User: How can an antibody grip a surface where greasy side chains lie beside charged ones? The target is an Asp23 family protein from Anoxybacillus, possibly a single domain of it.

Target: MRRYDAACATVATVVMMCLKERLEVVSEESTVDVQFRGLDRCTVTIALVMKSSAPVVSVCKEVQKEIVEEIRILTPFIVEHVHLIVKKLILEKTNA

Starting antibody Fv: VH: EVQLVESGGGLVQPDGSLRLSCAVSGYSVYAFYSWNWIRQTPGKGLEWVASVNGVGQLYYNPSVKGRITISRDGSKNTFYLQMNSLRAEDTAVYYCAKFDLIDFIWLSGVWGQGTLVTVSS VL: DIQLTQSPSSLSASVGDRVTITCRASKSIRLKGINFLNWYQQKPGRAPKLLIYAASSLQSGVPSRFSGSGSGTHFTLTISSLQPEDFATYYCQQAYGHLFTFGQGTKVEIK

Expert: It has to cover nonpolar patches on helices and loops without burying charges that lack partners. All structures and binding outcomes here are computed, not measured. Numbering runs sequentially along each chain, not by an antibody scheme.

User: What does light-chain Lys32Arg do in CDR-L1?

Expert: The prediction is essentially unchanged, so lysine stays. It lies against the target's Met17 and Cys18 and forms salt bridges with Glu21 and Glu70. Arginine keeps the positive charge and much of the packing, trading the Glu21 bridge for Glu66.

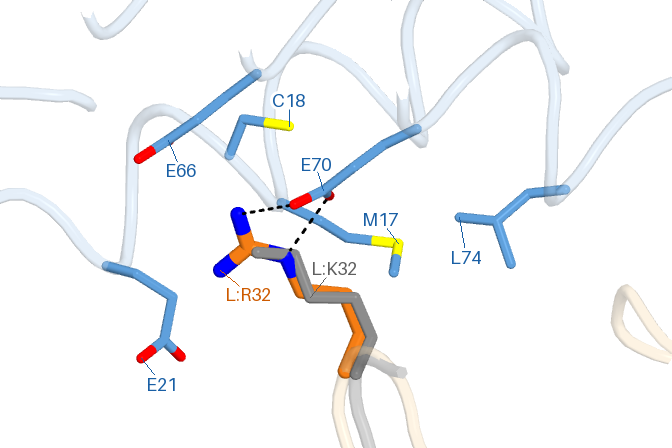
Light-chain Lys32Arg near Glu21, Glu66 and Glu70, with the old side chain gray, the new one orange and target residues blue. In every panel, a dashed line is a polar contact in that particular model; the text counts only contacts that most of the models share.

User: And light-chain Tyr96Asp, in CDR-L3?

Expert: It is predicted to destabilize the complex greatly. Tyrosine rests on the target's Ile73, while the mutant has no reliable pose. A small charged group is probably poor cover for that hydrophobic side chain.

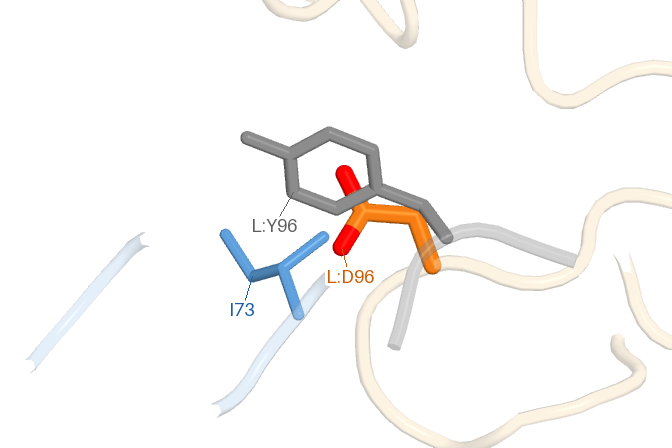
Light-chain Tyr96Asp by target Ile73, overlaid on the earlier pose.

User: What about light-chain Gly97Leu, next door?

Expert: This comes out behind in the prediction. Glycine only grazes the target's Ile73, and with leucine the binding geometry is uncertain. The loop may need glycine's small size or backbone freedom.

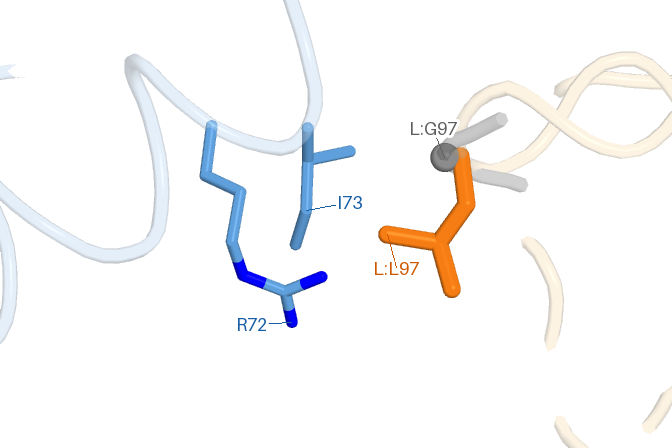
Light-chain Gly97Leu near target Arg72 and Ile73.

User: And light-chain Gly97Ile?

Expert: It falls far behind in the prediction, again without a dependable pose. Branching close to the backbone could aggravate either problem.

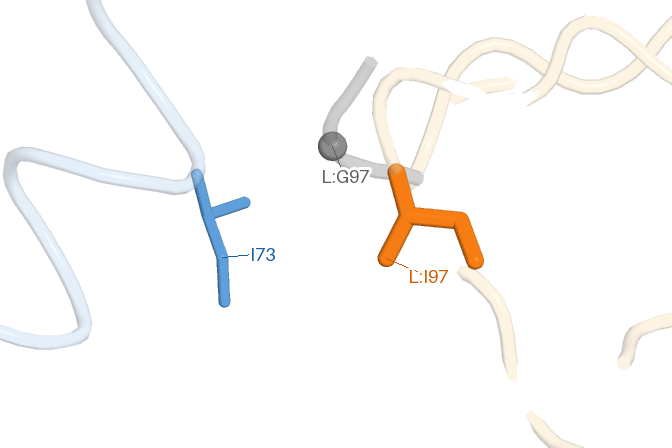
Light-chain Gly97Ile near target Ile73.

User: How does light-chain His98Tyr fare?

Expert: The replacement is predicted to destabilize the complex. Histidine hydrogen-bonds to the target backbone at Arg72 and Thr75. The mutant cannot be placed with confidence, but the longer tyrosine plausibly fails to reproduce that geometry.

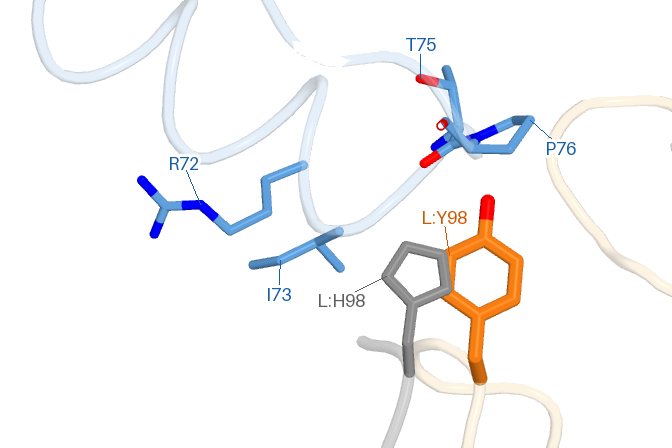
Light-chain His98Tyr near target Arg72, Ile73, Thr75 and Pro76.

User: Back in CDR-L1, what of light-chain Leu31Ser?

Expert: Serine comes out behind in the prediction. Leucine nestles against the target's Glu70, Ile73 and Leu74, which a small polar residue probably cannot cover, though the mutant's pose is unresolved. The starting antibody remains the working design.

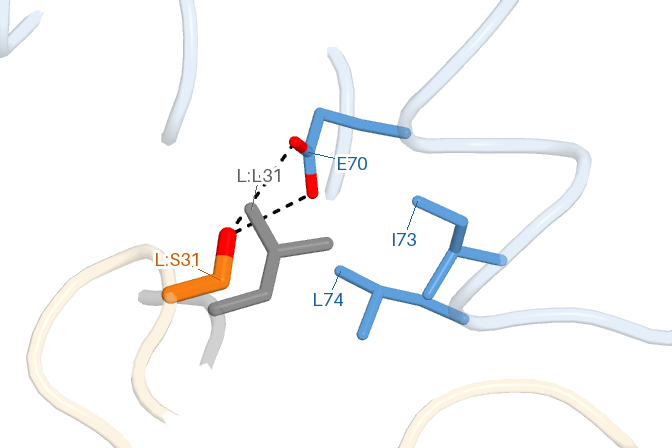
Light-chain Leu31Ser beside target Glu70, Ile73 and Leu74.

User: What happens with heavy-chain Gln57Arg, in CDR-H2?

Expert: It is predicted to stabilize the complex greatly, and becomes the working design. Glutamine hydrogen-bonds to the target's Pro76 backbone. Arginine lies along Asp40 and Ile78 and forms a salt bridge with Asp40, while heavy-chain Val55 gains contact with target Phe77. The charge pairing and packing apparently outweigh repulsion from the target's nearby Arg41.

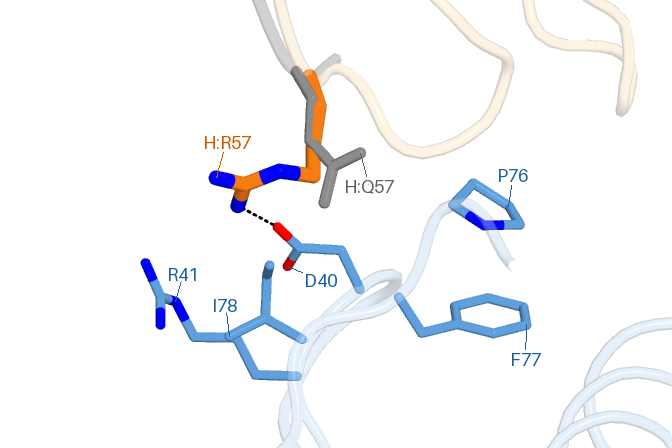
Heavy-chain Gln57Arg among target Asp40, Arg41, Pro76, Phe77 and Ile78.

User: And light-chain Tyr96Ile?

Expert: That comes out behind the working design in the prediction. Isoleucine only brushes the target's Ile73, where tyrosine sits firmly, and contacts shift at light-chain Lys32 and heavy-chain Arg57. Taken with aspartate, this suggests that the ring's reach matters as well as hydrophobicity.

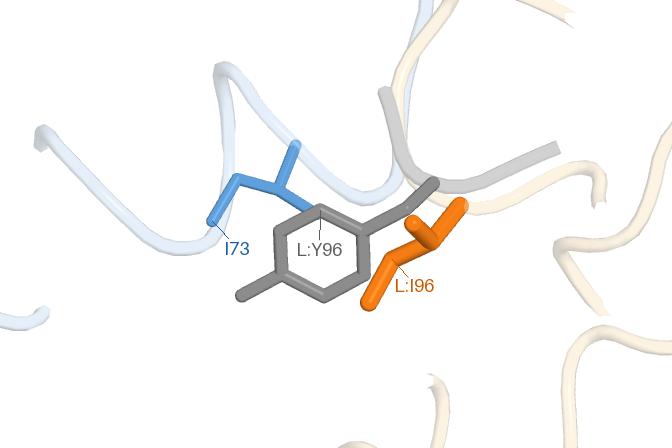
Light-chain Tyr96Ile beside target Ile73.

User: What does heavy-chain Asn53Gln do in CDR-H2?

Expert: It comes out ahead in the prediction and is carried forward. Both amides scarcely reach the target's Pro76. Heavy-chain Leu101 now settles on that proline, but heavy-chain Tyr30, Val55 and Arg57 each lose some contact, so the contacts offer no clear explanation.

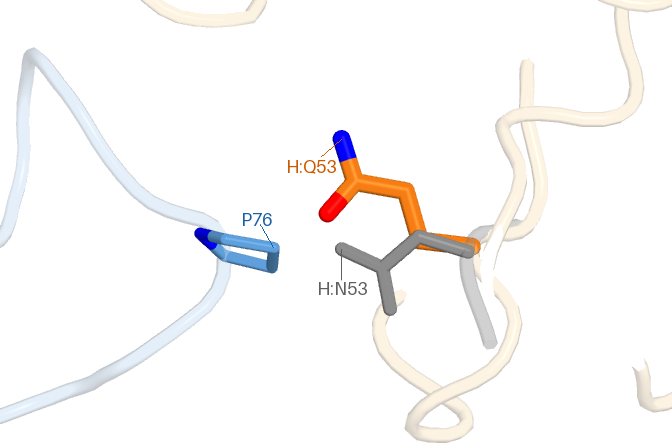
Heavy-chain Asn53Gln near target Pro76.

User: And heavy-chain Ala31Pro, in CDR-H1?

Expert: Proline is predicted to stabilize the complex and joins the working design. Alanine skims the target's Arg3, whereas proline sits against Phe77. Heavy-chain Phe32 gains target Ala6 and Thr10, and heavy-chain Arg57 regains its packing against Asp40. The ring may both supply nonpolar surface and hold the loop in a useful shape.

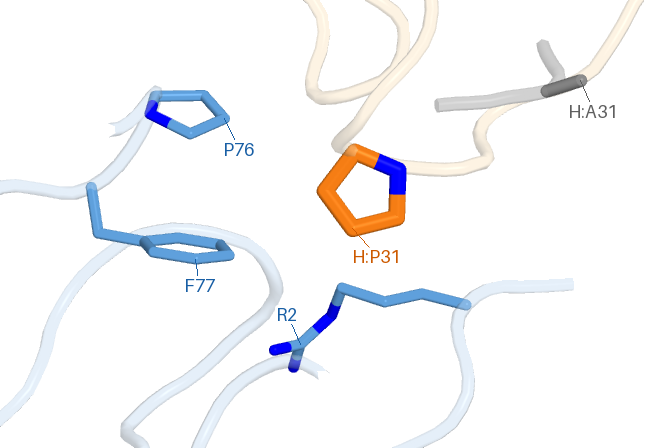
Heavy-chain Ala31Pro near target Arg2, Pro76 and Phe77, with the old binder overlaid on the new pose.

User: How does light-chain Lys32Arg behave in this background?

Expert: It again comes out level in the prediction, and lysine stays. Lysine now pairs with the target's Glu66 and Glu70; arginine adds Glu21 and packs similarly. An extra modelled salt bridge need not bring a gain.

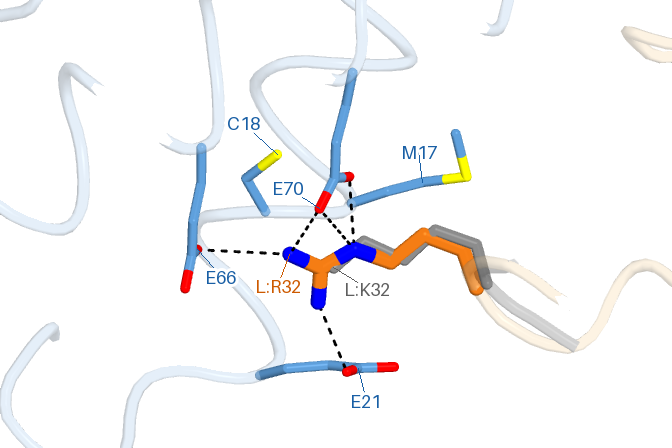
Light-chain Lys32Arg among target Met17, Cys18, Glu21, Glu66 and Glu70.

User: What about heavy-chain Tyr30Ser?

Expert: Predicted stability holds steady, and tyrosine is retained. Neither residue touches the target consistently, although heavy-chain Phe32 loses contact with target Pro76 in the mutant.

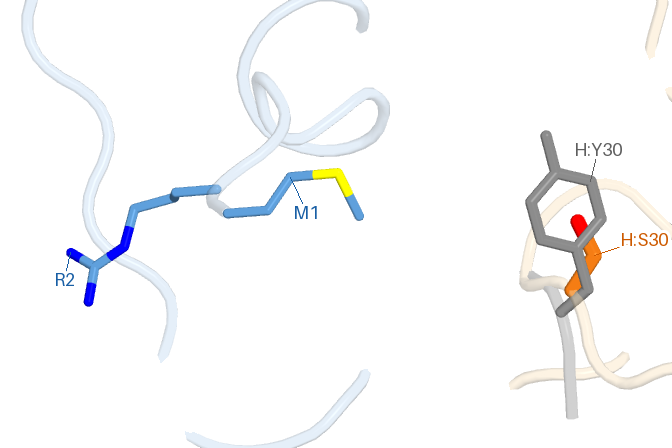
Heavy-chain Tyr30Ser near target Met1 and Arg2.

User: And heavy-chain Phe32Arg?

Expert: A large destabilization of the complex is predicted. Phenylalanine spans the target's Ala6, Thr10, Pro76 and Phe77, while arginine offers just a hydrogen bond to Thr10. That likely sacrifices hydrophobic packing and introduces a charge with no acidic partner.

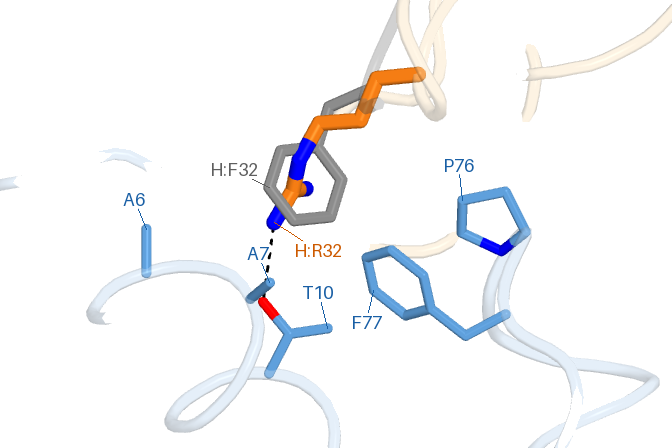
Heavy-chain Phe32Arg among target Ala6, Ala7, Thr10, Pro76 and Phe77.

User: What of heavy-chain Leu58Pro, in CDR-H2?

Expert: It ties in the prediction and is not adopted. Neither side chain engages the target, though heavy-chain Gln53 settles against target Pro76 in the mutant.

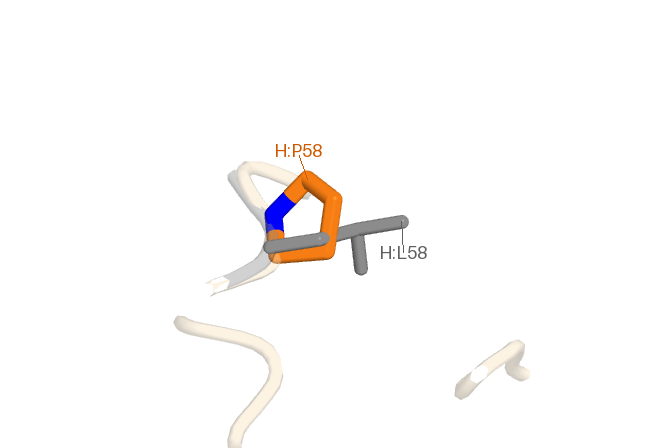
Heavy-chain Leu58Pro, with no target residue close enough to draw.

User: How about heavy-chain Leu101Phe, in CDR-H3?

Expert: This mutant comes out behind in the prediction. Leucine rests on the target's Pro76, and phenylalanine also reaches Leu74 and Thr75. However, heavy-chain Phe104 loses target Leu74, and heavy-chain Phe32 loses Thr10. The larger ring seems to displace its neighbors.

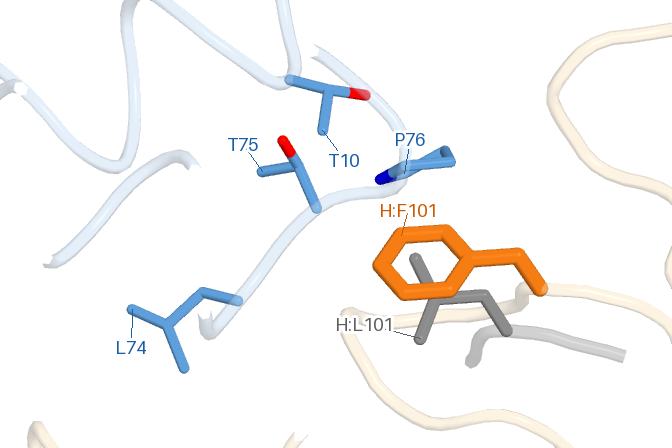
Heavy-chain Leu101Phe near target Thr10, Leu74, Thr75 and Pro76.

User: And heavy-chain Ile102Val?

Expert: The prediction hardly moves, so isoleucine stays. Neither residue makes lasting target contact, which probably explains why losing a carbon matters little.

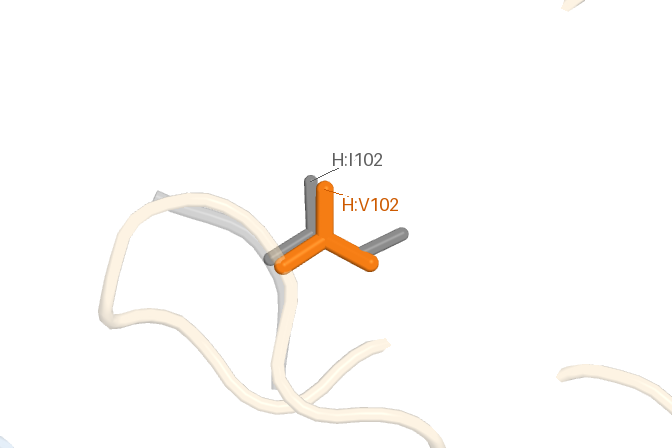
Heavy-chain Ile102Val, with no target residue within drawing range.

User: What does heavy-chain Val29Ser do in CDR-H1?

Expert: It is predicted to be neutral, and valine remains. Nonpolar or polar, this position has no consistent partner on the target.

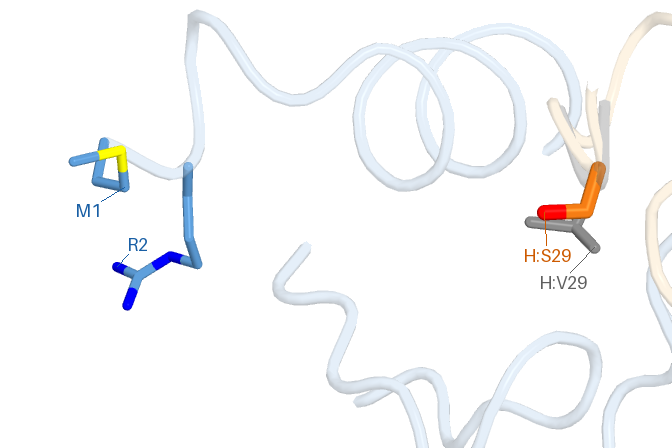
Heavy-chain Val29Ser near target Met1 and Arg2.

User: And heavy-chain Val55Thr?

Expert: It comes out about even in the prediction and is left out. Valine touches the target's Leu39 and Asp40, and the similarly shaped threonine keeps only Asp40. Heavy-chain Arg57 also loses its packing on Asp40 and a hydrogen bond to the Pro76 backbone. Why these losses cost so little is unclear.

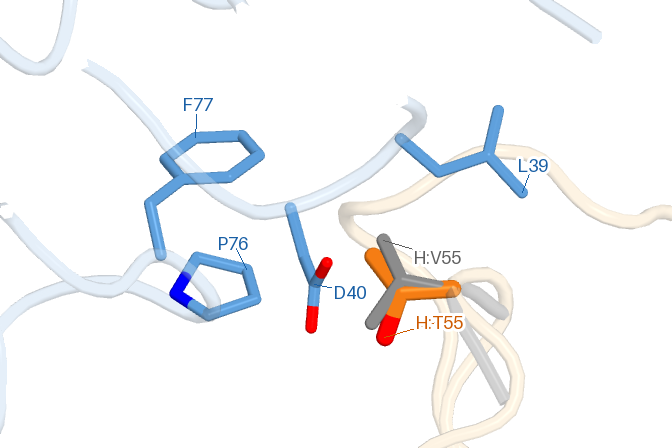
Heavy-chain Val55Thr near target Leu39, Asp40, Pro76 and Phe77.

User: Which design is best overall?

Expert: The one combining heavy-chain Ala31Pro, Asn53Gln and Gln57Arg with the original light chain. It comes out far ahead of the start in the prediction, with a confidently modelled interface.

Its sequence: VH: EVQLVESGGGLVQPDGSLRLSCAVSGYSVYPFYSWNWIRQTPGKGLEWVASVQGVGRLYYNPSVKGRITISRDGSKNTFYLQMNSLRAEDTAVYYCAKFDLIDFIWLSGVWGQGTLVTVSS VL: DIQLTQSPSSLSASVGDRVTITCRASKSIRLKGINFLNWYQQKPGRAPKLLIYAASSLQSGVPSRFSGSGSGTHFTLTISSLQPEDFATYYCQQAYGHLFTFGQGTKVEIK

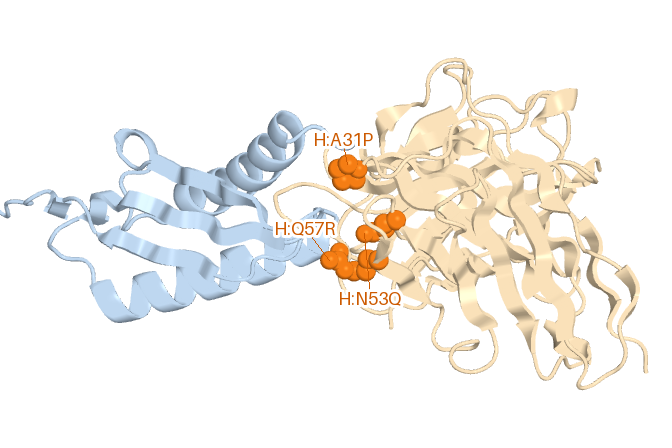
The final complex, with the target pale blue, the binder pale orange and side chains that differ from the start as orange spheres.

User: So what does this target want from a binder?

Expert: The predictions favor well-fitted nonpolar cover over the target's stretch from Ile73 to Phe77. Light-chain Leu31 and the Tyr96 ring cover Ile73, while heavy-chain Pro31, Phe32 and Leu101 cover Pro76 and Phe77. Light-chain Phe36 and heavy-chain Phe104 meet Leu74, though no replacement tests them.

They also favor positive charges facing acids: heavy-chain Arg57 at target Asp40, and lysine or arginine at light-chain 32 by the glutamates. Light-chain His98 supplies hydrogen bonds to the target backbone, and glutamine is preferred to asparagine at heavy-chain 53 for uncertain reasons.

Heavy-chain 29, 30, 55, 58 and 102 tolerate the replacements tried. The predictions argue against charge at heavy-chain 32 or light-chain 96, smaller side chains at light-chain 31 or 96, and added bulk at light-chain Gly97, light-chain His98 or heavy-chain Leu101.